A glutamate juts out beside a run of nonpolar helical residues on bacterial phosphoribosylamine--glycine ligase, an enzyme of purine biosynthesis. This is the site that the nanobody below is modelled to cover.

Target sequence: MNILIIGNGGREHALAWKAAQSPLAKKVFVAPGNAGTALEHNIENVNIAVTDIPALVKFAQDNQIDLTIVGPEAPLVIGVVDAFRAAGLKFSDRQKPLLN

Starting nanobody, numbered sequentially rather than by an antibody scheme: QVQLQESGGGLVQPGGSLRLSCAASGRTSSNSYTSWFRQAPGKEREFVATANRAMTKTFYADSVQGRFTVSRDNAKNTVYLQMNSLKPEDTAVYYCAIDERDRGGYGPDYWGQGTQVTVSS

Structure prediction before any mutation:
Amino acid sequence: MNILIIGNGGREHALAWKAAQSPLAKKVFVAPGNAGTALEHNIENVNIAVTDIPALVKFAQDNQIDLTIVGPEAPLVIGVVDAFRAAGLKFSDRQKPLLN
Amino acid sequence: QVQLQESGGGLVQPGGSLRLSCAASGRTSSNSYTSWFRQAPGKEREFVATANRAMTKTFYADSVQGRFTVSRDNAKNTVYLQMNSLKPEDTAVYYCAIDERDRGGYGPDYWGQGTQVTVSS
Repeated sequence: MNILIIGNGGREHALAWKAAQSPLAKKVFVAPGNAGTALEHNIENVNIAVTDIPALVKFAQDNQIDLTIVGPEAPLVIGVVDAFRAAGLKFSDRQKPLLN
Repeated sequence: QVQLQESGGGLVQPGGSLRLSCAASGRTSSNSYTSWFRQAPGKEREFVATANRAMTKTFYADSVQGRFTVSRDNAKNTVYLQMNSLKPEDTAVYYCAIDERDRGGYGPDYWGQGTQVTVSS
């Protein structure tokens, strides 16, 4: 399973680190990530801003992302979930525990 | 129902400034966000800026960071977009939109009709 995490904070770092420990995870990406996620062996930072929805959708399609997790509020208020769903991409349920 | 009306668009030379207004009629939740989007001919609509009602959380697209500023006049129920150092790339129809966070949706619930901004040498 290929996982995309949208965010650049400590919570997104913790989610990415935990996701990368899963035997089901093949690749874990963080857009844009931070210096901490850049240092993790099994996590790849992607230079795409959290609000650049067209670029996030294209990346997710091109890399066959199976699950996307959004940390920060800004992409949500501007419609990232609707854009991903229109492209046939899956999001985690924000109201349920993520991976743990 | 909330209705949004943008104003303040126009023709301006590169390096110039404009201030857009987004006047809201009707009630919005205290948790709402007002966002600015823009769309140039033949391009997809893109995010410009967003702010919560309290103005304690603001966020800008990289292409406008440092040049554009969102502000709010609570008495007039109006959000502004101050656009400085305008470039030809900023030419677009500008839309304001409101996301009512308390309604459980993911993205704007209300849209304005847009105001044209043209930056030409």

All structures and outcomes here are computed predictions, and real binding may differ.

That glutamate, target E73, meets binder Y33, K57 and R101, while target I78 rests against binder F37, F47 and P108. Each mutant is built from the best design so far, called the reference, and compared with it.

Binder G107, in CDR3, forms a backbone-to-backbone hydrogen bond with target L76. What does G107R do?

Prediction: The mutant ranks lower, with no reliable placement on the target. Where two backbones meet, there may be little room for arginine.

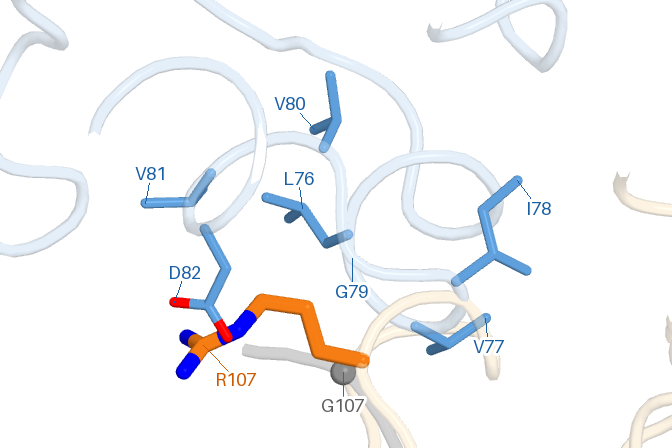
G107R is overlaid on the reference pose near target L76 and D82, with the old residue gray, the new one orange and target residues blue. In every panel, a dashed line is a polar contact in that particular model; the text goes by what most predictions agree on, which may be fewer bonds.

How does G107D, with a shorter, acidic side chain, fare at the same link to target L76?

Prediction: It underperforms in silico, and its pose is uncertain. Since both charges lose, the likelier problem is added bulk or the loss of glycine's backbone freedom.

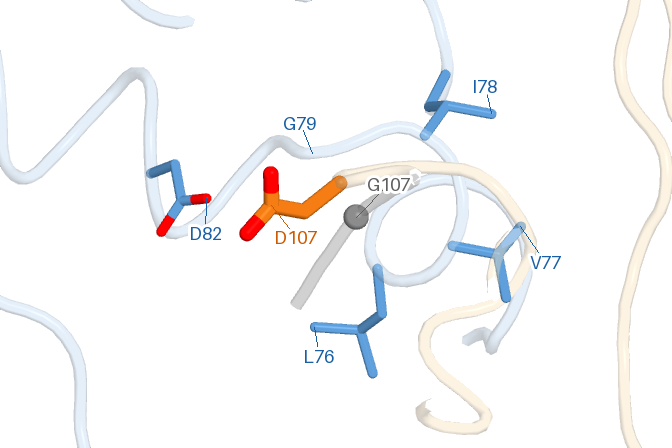
G107D is laid onto the reference pose beside target L76 and D82.

Binder Y106, also in CDR3, lies against target L76, V81 and R94. What happens when Y106F removes its hydroxyl?

Prediction: Predicted binding is weaker, and no convincing complex forms. The ring is retained, which suggests that the hydroxyl has a useful polar role.

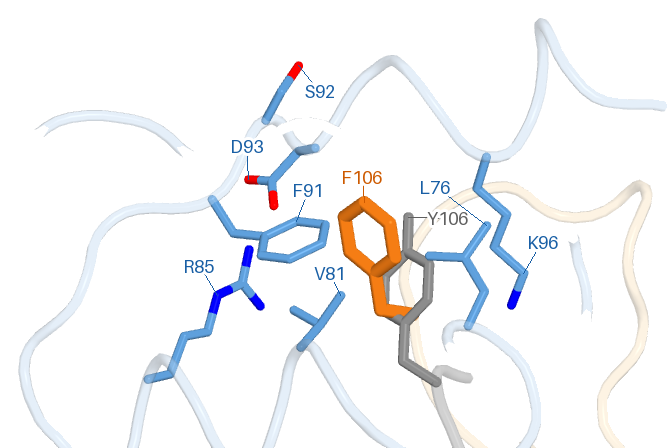
Y106F is shown with target L76, V81 and D93.

Binder T50, in CDR2, only grazes target V77. What comes of T50A?

Prediction: This change ranks lower and leaves the docking in doubt. Alanine may be too small for the space that branched threonine fills.

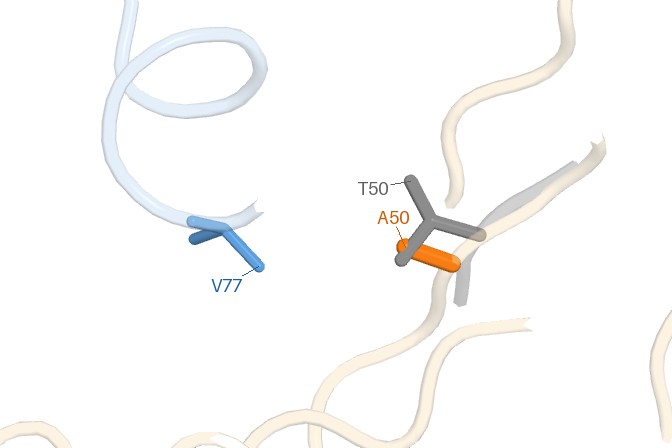
T50A is shown beside target V77.

Binder D99, in CDR3, rests on target V77. How does an aromatic ring fare there, in D99Y?

Prediction: The mutant underperforms in silico and cannot be placed with confidence. Tyrosine may be too large. The starting design remains the reference.

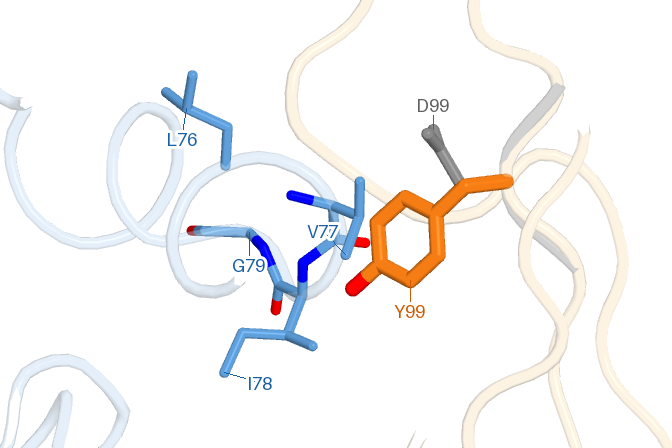
D99Y is superimposed on the reference pose near target V77 and I78.

Binder T50 skims target V77, and binder F59, also in CDR2, touches target A74. What do T50V and F59Y do together?

Prediction: The pair ranks higher, and both changes enter the reference. Binder V50 now contacts target I78, while binder Y59 keeps target A74 and reaches target V50 and T51. Valine offers threonine's shape without its polarity, which plausibly suits an isoleucine neighbour, and tyrosine extends the ring's reach. Neither change is tested alone, so the credit cannot be divided.

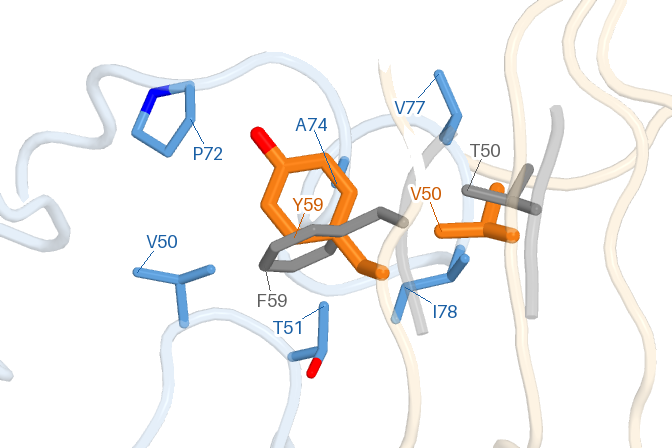
Binder changes T50V and F59Y are shown with target V50, T51, A74 and I78.

Binder G107 still bonds to the backbone of target L76. What about a nonpolar replacement, G107L?

Prediction: Predicted binding is far weaker, with no dependable pose. Matching the greasy surroundings apparently cannot make up for losing glycine.

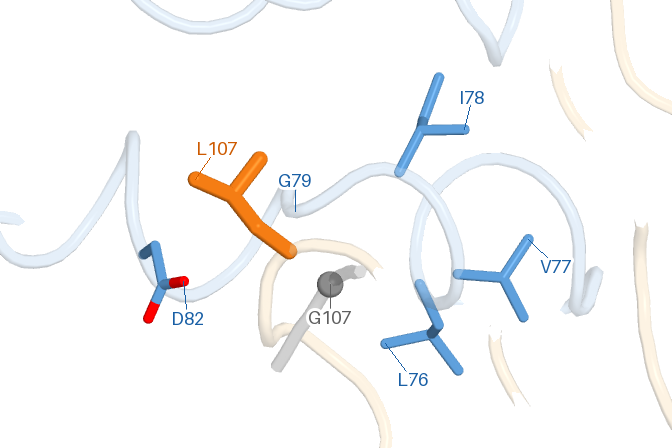
G107L is shown near target L76, V77 and I78.

In this reference, binder D99 touches target V77 and forms a salt bridge with target K96, while binder Y106 lies on target V81 and R85. What follows from D99I with Y106L?

Prediction: The mutant ranks far lower, and its position is unresolved. It gives up both a charge and a hydroxyl-bearing ring, and either loss could be responsible.

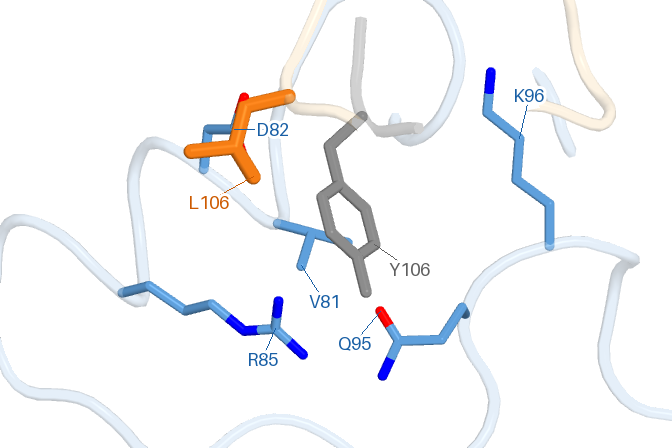
Y106L is overlaid on the reference pose near target V81, R85 and K96.

What if D99M alone replaces the aspartate that meets target V77 and K96?

Prediction: It underperforms by a wide margin in silico, yielding no trustworthy complex. Losing the salt bridge may contribute, or the position may simply need a short, polar side chain.

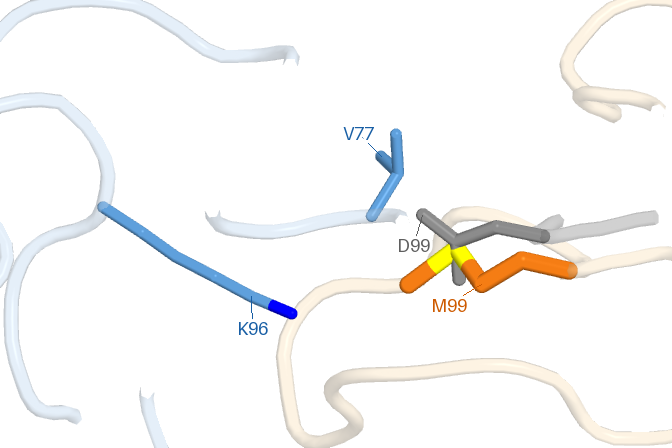
D99M is shown with target V77 and K96.

Binder Y59 spans target V50, T51 and A74. How does Y59K compare?

Prediction: It ranks far lower, without a settled pose. A flexible, charged lysine is probably a poor substitute for a flat ring on this uncharged patch.

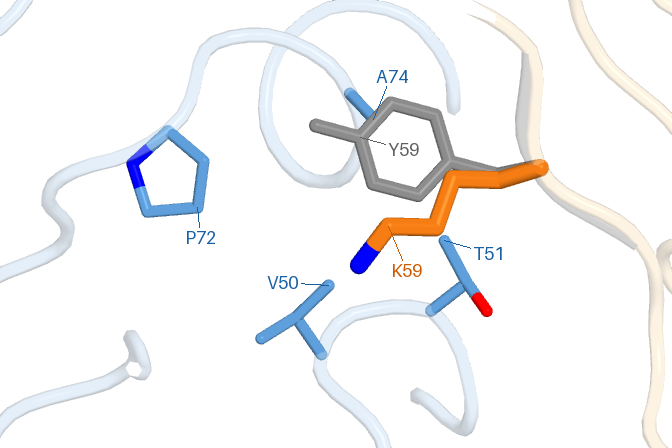
Y59K is laid onto the reference pose by target V50, T51 and A74.

Binder Y106 contacts target V81 and R85, and binder G107 bonds to target L76. What is the effect of Y106R with G107Y?

Prediction: Much weaker binding is predicted, and the arrangement is uncertain. A tyrosine one position along seems unable to replace the original, though the two changes cannot be separated.

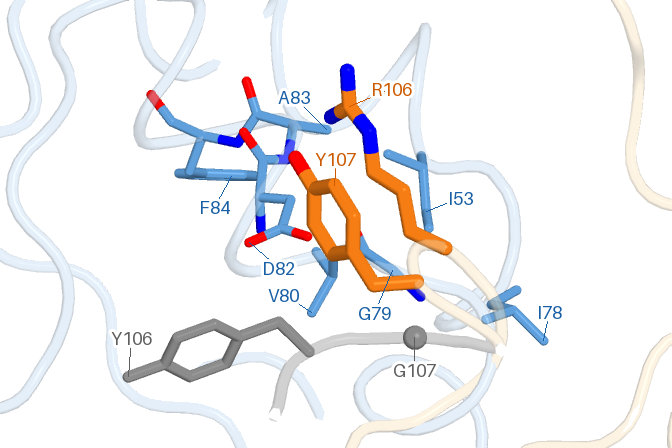
Y106R and G107Y are superimposed on the reference pose near target I78, G79 and D82.

Binder Y33, in CDR1, hydrogen-bonds to target E73 and leans on both it and target V77. What does Y33W bring?

Prediction: The mutant outperforms the reference in silico and replaces it. Binder W33 loses the hydrogen bond but covers target A74 as well as E73 and V77. Broader packing by the larger ring probably outweighs that loss.

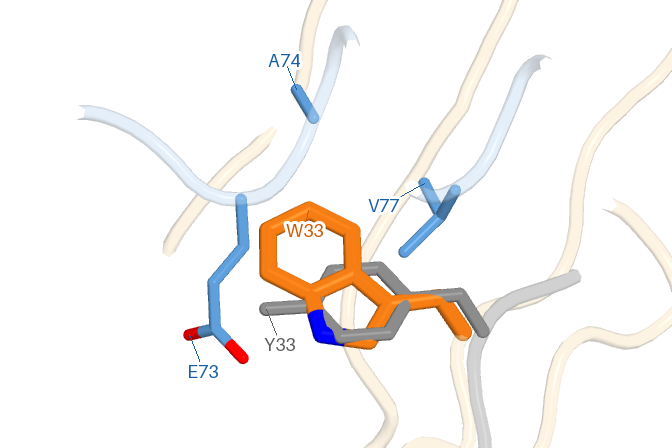
Y33W is shown with target E73, A74 and V77.

With binder W33 lying across target E73, A74 and V77, what happens in W33M?

Prediction: The design ranks far lower and has no reliable fit. Methionine is also hydrophobic, so a broad, rigid aromatic face appears to be what matters.

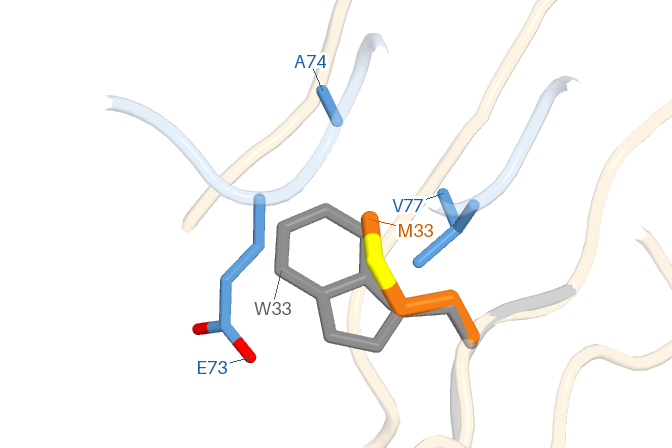
W33M is overlaid on the reference pose by target E73, A74 and V77.

Binder V50 touches target I78, and binder G107 holds the backbone of target L76. How do V50H and G107F fare together?

Prediction: They underperform heavily in silico, leaving the binding mode unclear. Either ring could crowd a spot suited to a smaller residue.

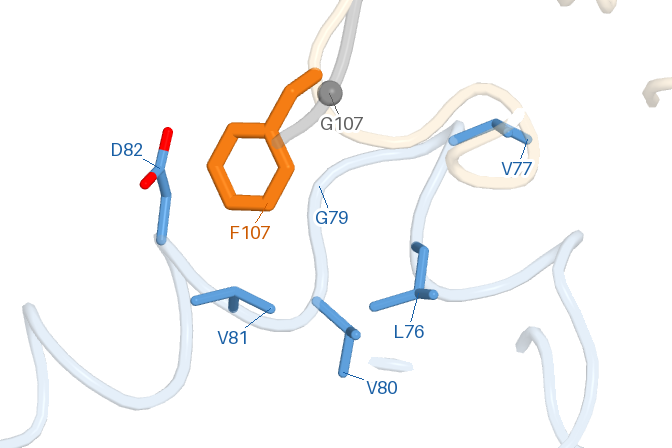
G107F is laid onto the reference pose near target L76, V77 and D82.

Binder Y106 now rests on target V81, next to the bond between binder G107 and target L76. What results from Y106L with G107M?

Prediction: Modelled binding is far weaker, and no credible pose emerges. This fits earlier losses at both positions without showing which change costs more.

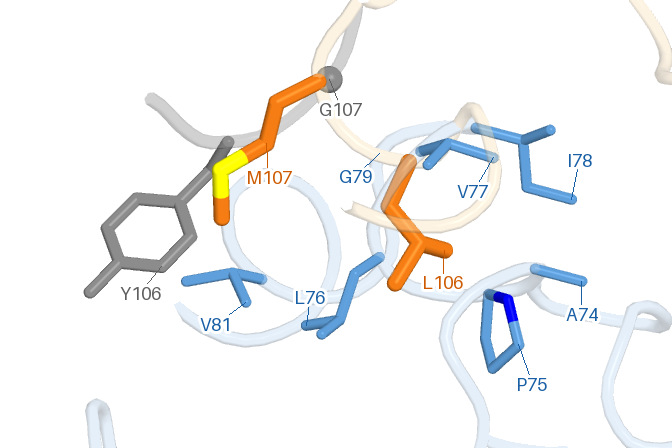
Y106L and G107M are superimposed on the reference pose near target L76 and V81.

Binder D99 still touches target V77, but in this reference it has no salt bridge to target K96. What does the matching amide do, in D99N?

Prediction: Predicted binding is stronger, and the change is carried forward. Binder N99 touches the same valine, so the contacts do not explain the gain. A neutral group of similar size may be easier to bury there than an unpaired charge.

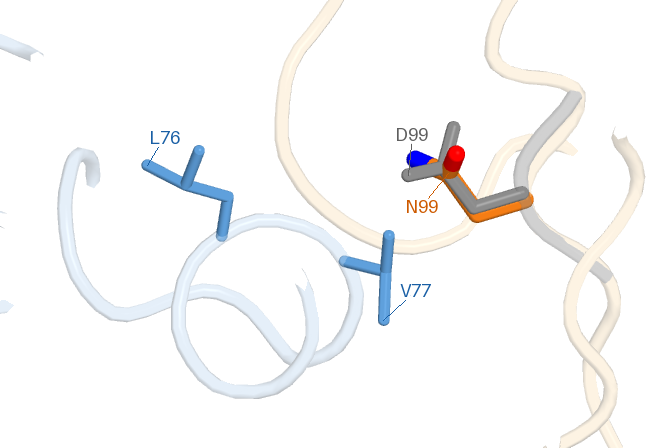
D99N is shown with target L76 and V77.

On this updated reference, how does G107D fare in place of the glycine bonded to target L76?

Prediction: It ranks far lower. Binder D107 loses the backbone bond and presses against target D82, bringing like charges together. These costs probably outweigh a new hydrogen bond from binder N99 to the backbone of target V77.

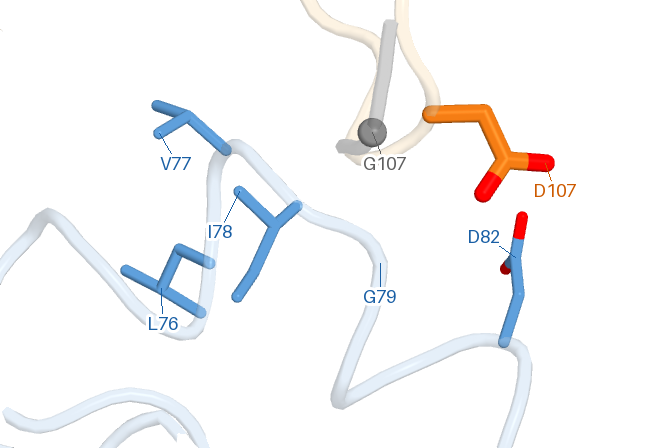
G107D is shown near target L76 and D82.

The best design overall carries Y33W, T50V, F59Y and D99N. It ranks far higher than the start, and its interface is predicted with confidence.

Final sequence: QVQLQESGGGLVQPGGSLRLSCAASGRTSSNSWTSWFRQAPGKEREFVAVANRAMTKTYYADSVQGRFTVSRDNAKNTVYLQMNSLKPEDTAVYYCAINERDRGGYGPDYWGQGTQVTVSS

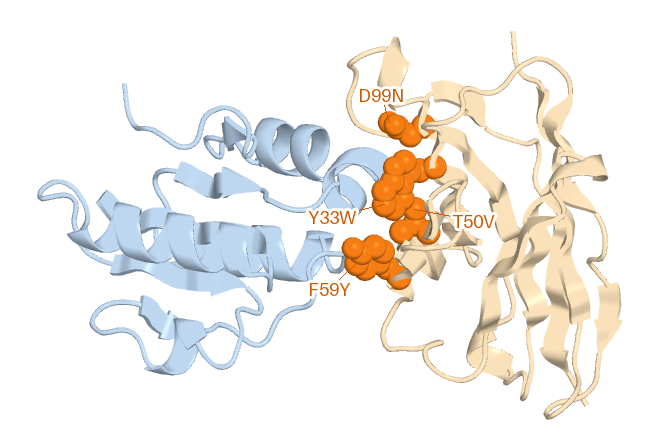
The final complex is shown with the target pale blue, the binder pale orange and the side chains that differ from the start as orange spheres.

Against this target, the predictions favor broad aromatic rings and compact side chains fitted around the nonpolar helical stretch. Binder W33 covers target E73, A74 and V77, and binder Y59 spans target V50, T51 and A74. Binder V50, small and branched, joins framework F37 and F47 around target I78. Binder R101 pairs with target E73, although neither it nor those phenylalanines are varied here.

In CDR3, the predictions favor a short, neutral, polar residue at 99 against target V77, and glycine at 107 for the backbone bond to target L76. They also favor tyrosine at 106, which in the final model touches target L76 and V81 and hydrogen-bonds to target D93. They argue against trading the rings at 33, 59 or 106 for nonaromatic chains, putting bulky or greasy residues at 99, and adding any of the tested side chains at 107.